Tuning a minibinder against a helix-turn-helix regulator

The target is a helix-turn-helix transcriptional regulator from Pseudomonadota.

Target sequence: MTDRTTQFRAFSSEARLTILGWLADPRSRFGGQESADPVETGVCISLIAQAMGVAQPTASRHVDMLRQAGFVSLTRSRGWTYAKRDEAVIADFMTWLAQRVGPQRPGPTAEIRSESPREADGRSPRAGRQVR

Starting binder sequence: SERARAAALFLKKLNSGFERFLDEEERIEREGPPDAPEKLRQLGRGFGRLLAGAFAARLAFRKGEISFAEFRRRMEALARAFLEVIRRLQA

This is the structural model for those sequences.
């Protein structure tokens, strides 16, 4: 399983968050993809590179970091590689992170305090660190 | 380029901060002090401020609203503030 450090590294990038956002509604930006359905199969890495305005190796490195974190899966078909979100993995990470770093009910604007979330339960970030 | 350097600095500080966050969380849980729940809340709020400040600074830099020097200064200040939170929790 992917550990929480790998997931956080993949998530802590404007470029990779942009890619994830595009893949959340791939028809909106990639509906013109003819090689495969961008929803069912995913979005070709070359189209992601074009949308980012970067060389394909650069986009491929970003997508691979997302794959290593489990946030996207890759499908190779007819010589093209497609990226698709893994919603369960993304939701699990976001829930885990929010339980630990997000104020559920912020108190006064003091940056040190927040209200304890009622759903902060059971999950331990130790599992992510044990991968070491 | 300054854009590449900003991305690298952003990543370095967030990843270092996150590793420190995980290490400190594990220490507090392992040691089990009577005030562990409050310490964990303070740790979470501190890291949350680092995240929020870092993304705000990154956005301001991307929009051209601040220079790379100012972006770097803000990132360093955010990192120092989070390390100070950890220092207080270890006292």
């Amino acid at each position: 399983m992917t550990d929480r450090t790998t997931q956080f590294r993949a998530f802590s990038s404007e470029a990779r968050l942009t890619i994830l956002g595009w893949l959340a509604d791939p028809r909106s930006r990639f509906g013109g993809q003819e090689s495969a359905d961008p929803v069912e199969t995913g979005v070709c890495i070359s189209l992601i590179a074009q949308a980012m305005g970067v060389a394909q190796p650069t986009a491929s490195r970003h997508v691979d970091m997302l794959r290593q974190a489990g946030f996207v899966s890759l499908t190779r078909s007819r010589g093209w590689t497609y990226a698709k979100r893994d919603e369960a993995v993304i939701a699990d990470f976001m829930t885990w992170l929010a339980q630990r770093v997000g104020p559920q009910r912020p108190g006064p604007t003091a940056e040190i305090r927040s209200e304890s979330p009622r759903e902060a339960d059971g999950r331990s970030p130790r599992a992510g660190r044990q991968v070491r | 380029s300054e854009r590449a350097r900003a991305a690298a600095l952003f990543l370095k500080k967030l990843n270092s901060g996150f590793e420190r966050f995980l290490d400190e969380e594990e220490r507090i849980e392992r040691e089990g002090p009577p005030d562990a729940p409050e310490k964990l809340r303070q740790l979470g709020r501190g890291f949350g401020r680092l995240l929020a400040g870092a993304f705000a600074a990154r956005l301001a830099f991307r929009k051209g609203e601040i220079s790379f020097a100012e972006f770097r200064r803000r990132m360093e200040a955010l990192a120092r503030a989070f390390l100070e939170v950890i220092r207080r929790l270890q006292a």

Every structure and binding outcome here is computed, and none has been measured.

Does F10S/G44E raise predicted affinity, lower it or leave it alone? It lowers it. The binder's Phe10 grazes target Ser12, and its Gly44 lies at the edge of target Arg100 and Val101. The variant cannot be placed reliably, so either the lost ring or crowding by the new glutamate might be responsible. The starting sequence remains the working design.

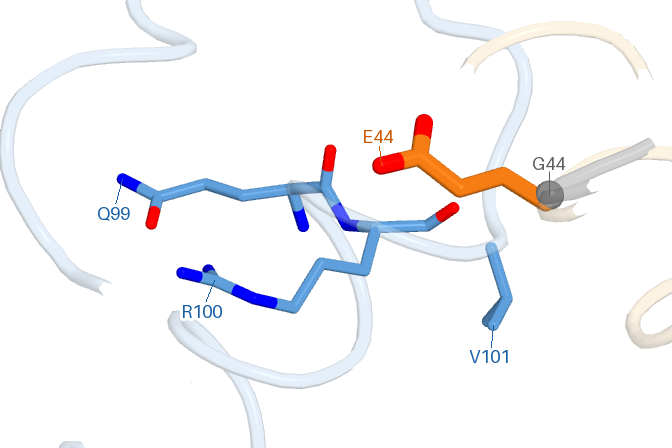
G44E laid onto the earlier pose near target Gln99, Arg100 and Val101, with the old side chain gray, the new one orange and target residues blue. Only one of the repeated predictions is pictured each time, with dashes for its possible hydrogen bonds; some don't hold up in repeat predictions, and the text doesn't count them.

Is there a binding penalty from L14F/E29R? Yes, a penalty is predicted. The binder's Leu14 rests against target Phe8 and Ser12, while its Glu29 has no lasting partner. A rigid ring may fit poorly in leucine's place, though the new binding mode is uncertain and either substitution could be at fault.

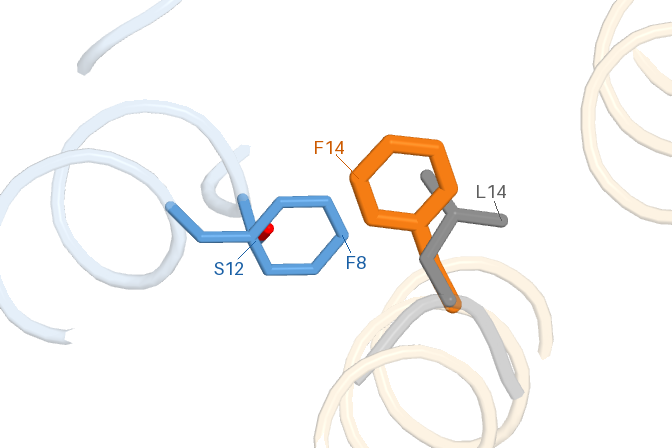
L14F beside target Phe8 and Ser12.

Is it true that F21K/Q42E would impair recognition? True, according to the prediction. The binder's Phe21 lies against target Arg100, and its Gln42 makes no regular contact. No dependable structure emerges, but lysine would plausibly bring a repelling charge to where the ring meets the arginine.

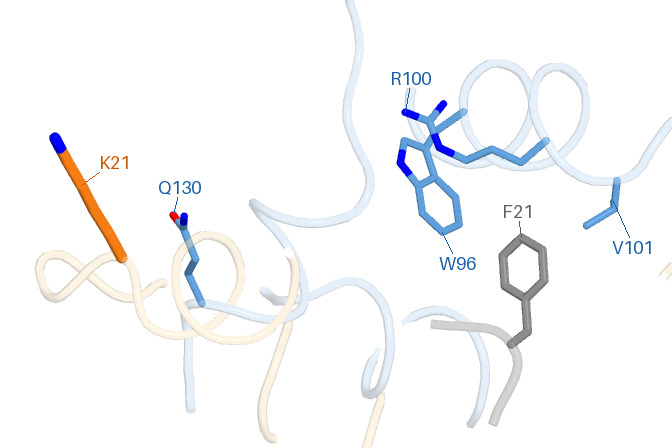
F21K overlaid on the earlier pose near target Trp96, Arg100 and Val101.

Is R45Y/L51T helpful, harmful or neutral? Harmful to modelled affinity. The binder's Arg45 has no consistent partner, but its Leu51 presses against target Phe8. Smaller, polar threonine probably covers that ring less well, although the variant's placement is too uncertain to confirm this.

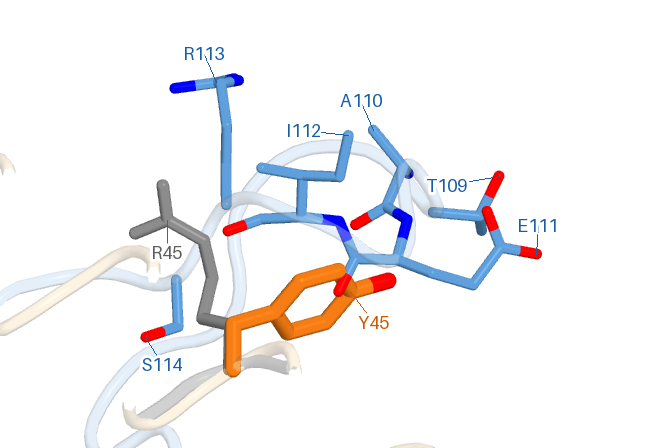
R45Y on the earlier pose, with target Thr109 through Ser114.

Does R88V cost anything? Yes, predicted binding weakens. Arg88, on the binder's third helix, has no stable contact with the target, and the valine variant has no reliable pose. The contacts do not explain this result.

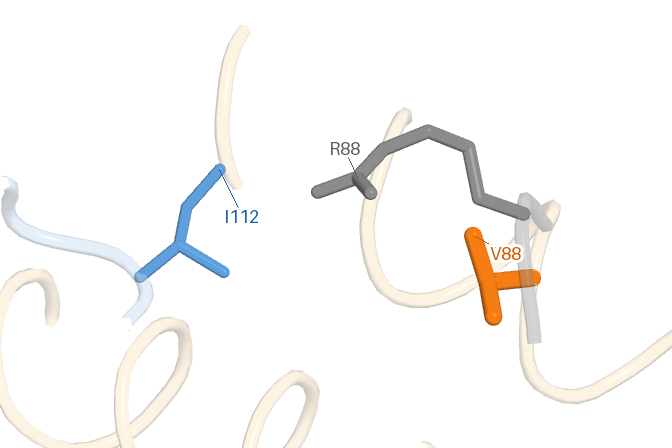
R88V on the earlier pose, with target Ile112.

Would N15W/F18Q impair recognition? It is predicted to. The binder's Asn15 touches target Arg9 and hydrogen-bonds to Ser12, while binder Phe18 nestles among target Arg4, Thr5, Phe8 and Trp96. The new arrangement is unresolved, but replacing a compact polar group with a bulky ring, and a ring with an amide, likely suits neither site.

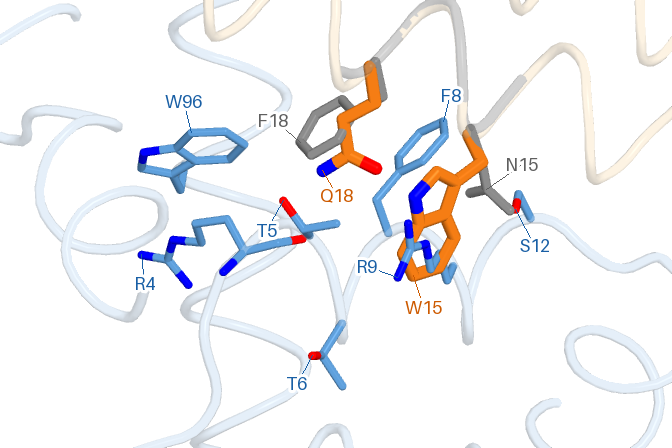
N15W/F18Q on the earlier pose, with target residues including Phe8, Arg9, Ser12 and Trp96.

Does L22Q/R45E move affinity up, down or nowhere? Down, in the prediction. The binder's Leu22 leans on target Trp96, a hydrophobic pairing that glutamine may weaken. Binder Arg45 has no regular contact to lose, but without a trustworthy new pose the two effects remain unclear.

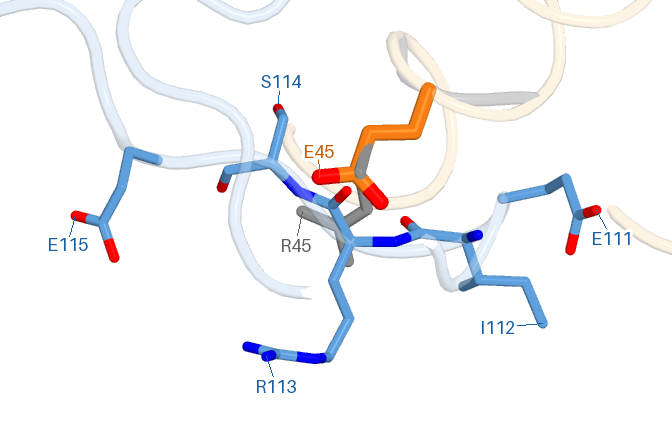
R45E on the earlier pose, with target Glu111 through Glu115.

Any penalty from R45Y/R88K? Yes, computed binding suffers. Neither binder arginine holds the target consistently, and the variant cannot be positioned with confidence, so the contacts offer no explanation.

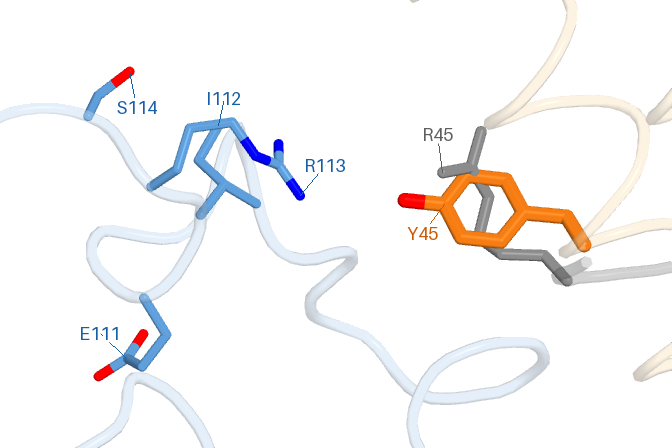
R45Y with target Glu111 through Ser114.

Would recognition suffer with N15T/F21Q? Yes, as modelled. These substitutions alter the binder's hydrogen-bonding partner for target Ser12 and remove the ring beside target Arg100. The new contacts are unknown, though Phe21 has now been replaced in two losing variants, which suggests that its ring is useful.

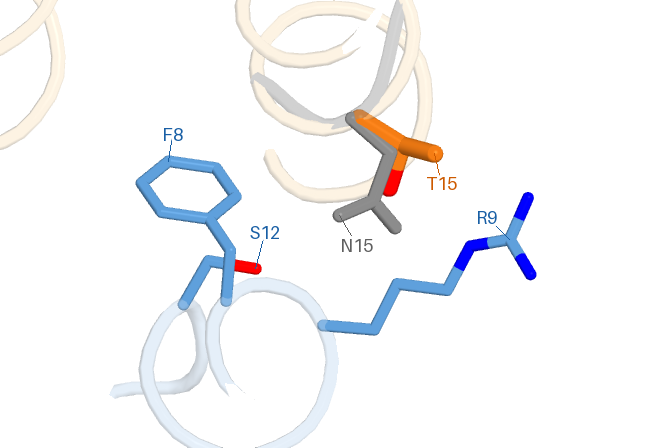
N15T on the earlier pose, with target Phe8, Arg9 and Ser12.

Does G48S/R58Q enhance, reduce or preserve affinity? It reduces predicted affinity. The binder's Gly48 brushes target Val101, and its Arg58 just reaches target Glu14. Serine could crowd the first site and glutamine could forfeit an attraction at the second, but no firm pose tests either idea.

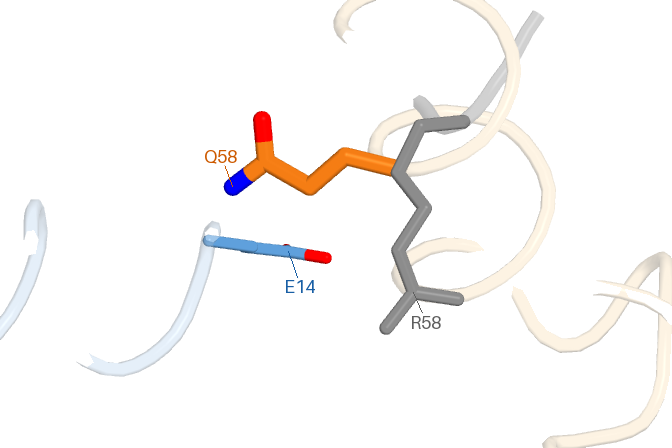
R58Q on the earlier pose, with target Glu14.

Is there a price for L11S/L59R? None: predicted binding improves greatly, and this becomes the working design. The binder's Leu11 skims target Ser12 and Arg16, whereas its replacement lightly meets target Ser12, Ser13 and Glu14. Binder Leu59 has no regular partner, but arginine there reaches target Pro106.

The binder also shifts. Its Ala7, Phe10 and Leu51 gain contacts with target Glu14, Leu17 and Leu97, respectively, while its Leu14, Asn15 and Phe18 lose those with target Phe8, Arg9 and Arg4. A smaller residue at position 11 may let the first helix settle against the target loop, but this round cannot separate the two substitutions.

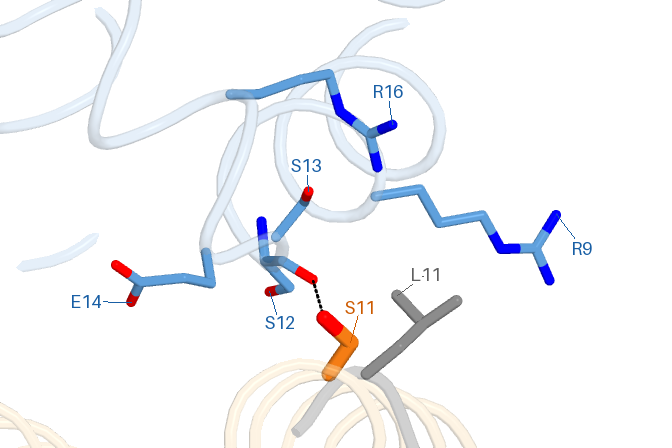
L11S with target Arg9, Ser12, Ser13, Glu14 and Arg16.

Would S11A impair recognition? No, it is predicted to improve it, and the working design now carries Ala11 and Arg59. The alanine only grazes target Ser12, but its neighbours adjust: binder Phe10 engages target Ser12, and binder Leu14 and Asn15 recover target Phe8 and Arg9. In exchange, binder Ala7 and Phe10 release target Glu14 and Leu17, and binder Ala52 loses a backbone hydrogen bond to target Gln104. Alanine stays small and favors a helix more than serine does, which may steady this stretch.

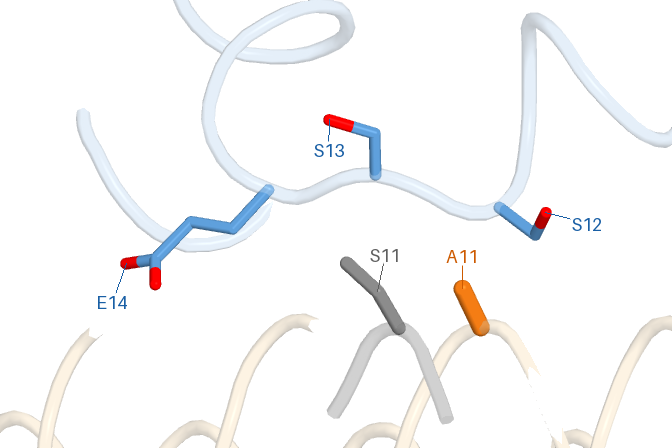
S11A with target Ser12, Ser13 and Glu14.

Is F18W/R58K a gain, a loss or a draw? A loss in predicted affinity. The binder's Trp18 keeps the phenylalanine's partners and adds a hydrogen bond to target Thr5, while its Lys58 retains the salt bridge that arginine now makes to target Glu14. However, the pose moves, separating binder Asn15 from target Arg9 and binder Leu22 from target Trp96. The larger ring may displace its neighbours, so an added hydrogen bond need not mean a better interface.

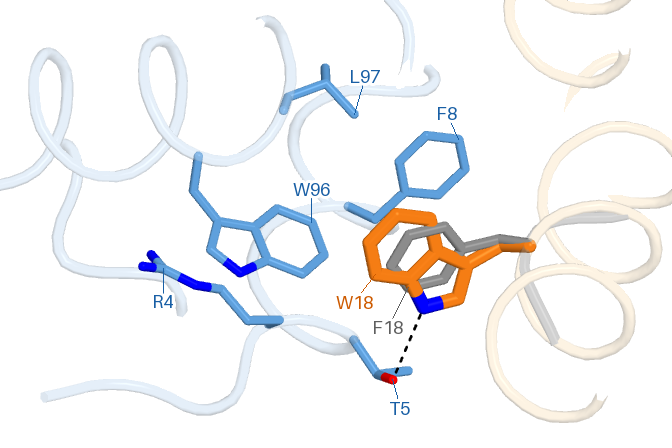
F18W, with the old binder laid onto the new pose, among target Arg4, Thr5, Phe8, Trp96 and Leu97.

Does L51V carry a penalty? Yes, a large one is predicted. The binder's Leu51 touches target Phe8 and Leu97, and valine holds neither. The binder shifts, its Phe10 and Phe55 losing target Ser12 and Phe11, although its Arg62 fits more closely against target Glu14. Valine is hydrophobic but shorter, so reach appears to matter here, consistent with the earlier threonine variant.

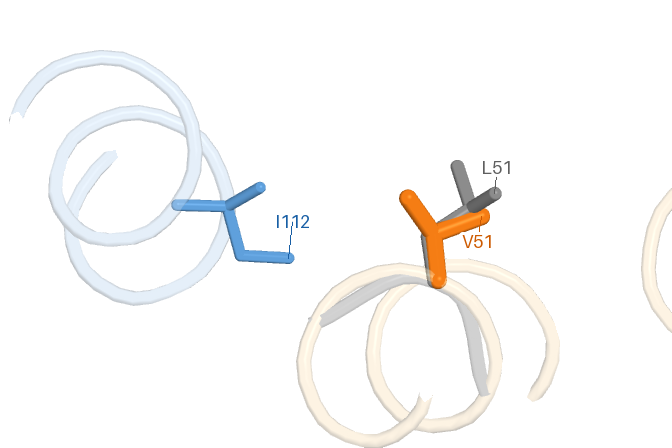
L51V, with the old binder laid onto the new pose and target Ile112 drawn.

Is it fair to say L14Y would impair recognition? Yes, and severely in the prediction. Tyrosine still meets target Phe8 and Ser12, but binder Asn15 loses both its contact with target Arg9 and its hydrogen bond to Ser12. Binder Phe55 also parts from target Phe11. Together with the earlier phenylalanine variant, this suggests that a ring at position 14 disturbs the surrounding fit.

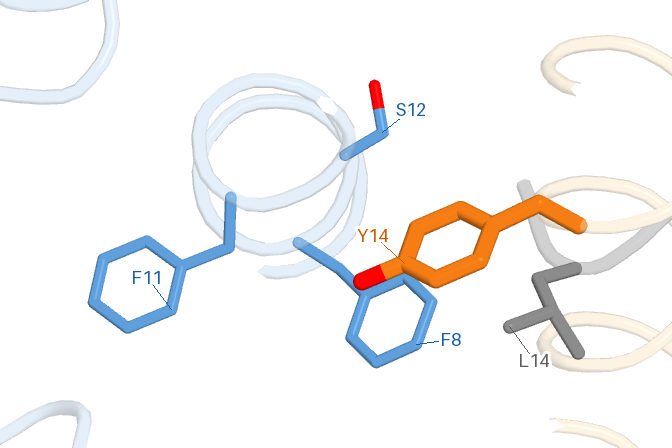
L14Y with target Phe8, Phe11 and Ser12.

Does L14H/F55E strengthen binding, weaken it or make no difference? It sharply weakens modelled binding. Histidine replaces the leucine beside target Phe8 and Ser12, and glutamate replaces a ring that covers target Phe11, Leu17 and Pro106. The variant has no credible pose, but another ring at position 14 and a charge against a hydrophobic patch are both plausible causes.

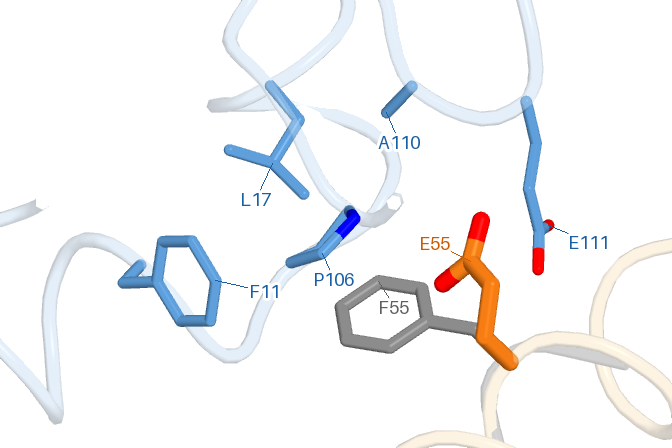
F55E on the earlier pose, with target residues including Phe11, Leu17 and Pro106.

Any cost to F47Y/R59Y? Yes, a heavy predicted cost. The binder's Tyr47 keeps phenylalanine's contacts with target Phe8 and Val101, while its Tyr59 gives up arginine's light touch on target Glu111. The pose changes, bringing binder Arg62 against target Glu14 and drawing binder Phe18 away from target Arg4. A hydroxyl in hydrophobic surroundings or the lost positive charge could be responsible.

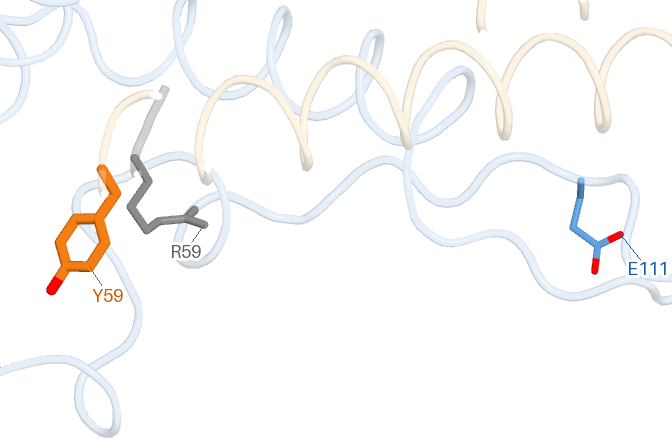
R59Y with target Glu111.

The best design overall is the working design with L11A/L59R, which is predicted to bind far better than the starting sequence.

Its sequence: SERARAAALFAKKLNSGFERFLDEEERIEREGPPDAPEKLRQLGRGFGRLLAGAFAARRAFRKGEISFAEFRRRMEALARAFLEVIRRLQA

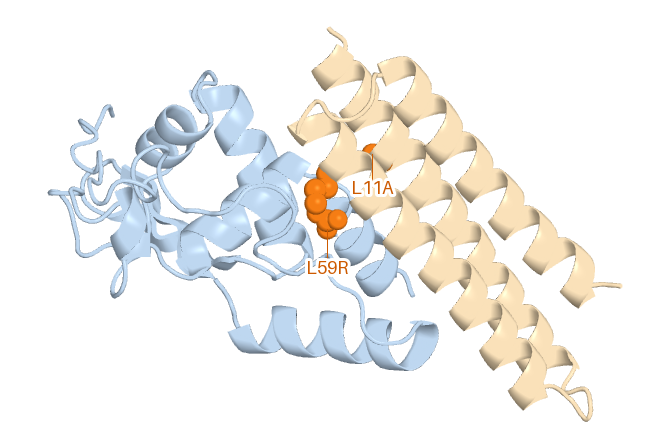
The final complex, with the target pale blue, the binder pale orange and the L11A/L59R side chains as orange spheres.

For this target, the predictions favor a hydrophobic face spread across the binder's first two helices. Binder Leu14, Phe18, Phe47 and Leu51 surround target Phe8, binder Leu22 meets target Trp96, and binder Phe55 covers target Phe11, Leu17 and Pro106. Matching polar groups border that face. Binder Asn15 hydrogen-bonds to target Ser12, binder Glu19 and Glu25 pair with target Arg9 and Arg100, and binder Arg58 and Arg62 pair with target Glu14. The rings of binder Phe10 and Phe21 lie against target Ser12 and Arg100. Several of these roles rest on modelled contacts or paired substitutions alone.

The clearest predicted preferences are alanine over serine at binder position 11, leucine over tyrosine at 14 and leucine over valine at 51. Arg59 is worth keeping, though its contribution is never isolated. The predictions argue against shortening Leu51 or putting a ring at position 14 and, more tentatively, against enlarging Phe18 or adding polar or charged groups to the hydrophobic face.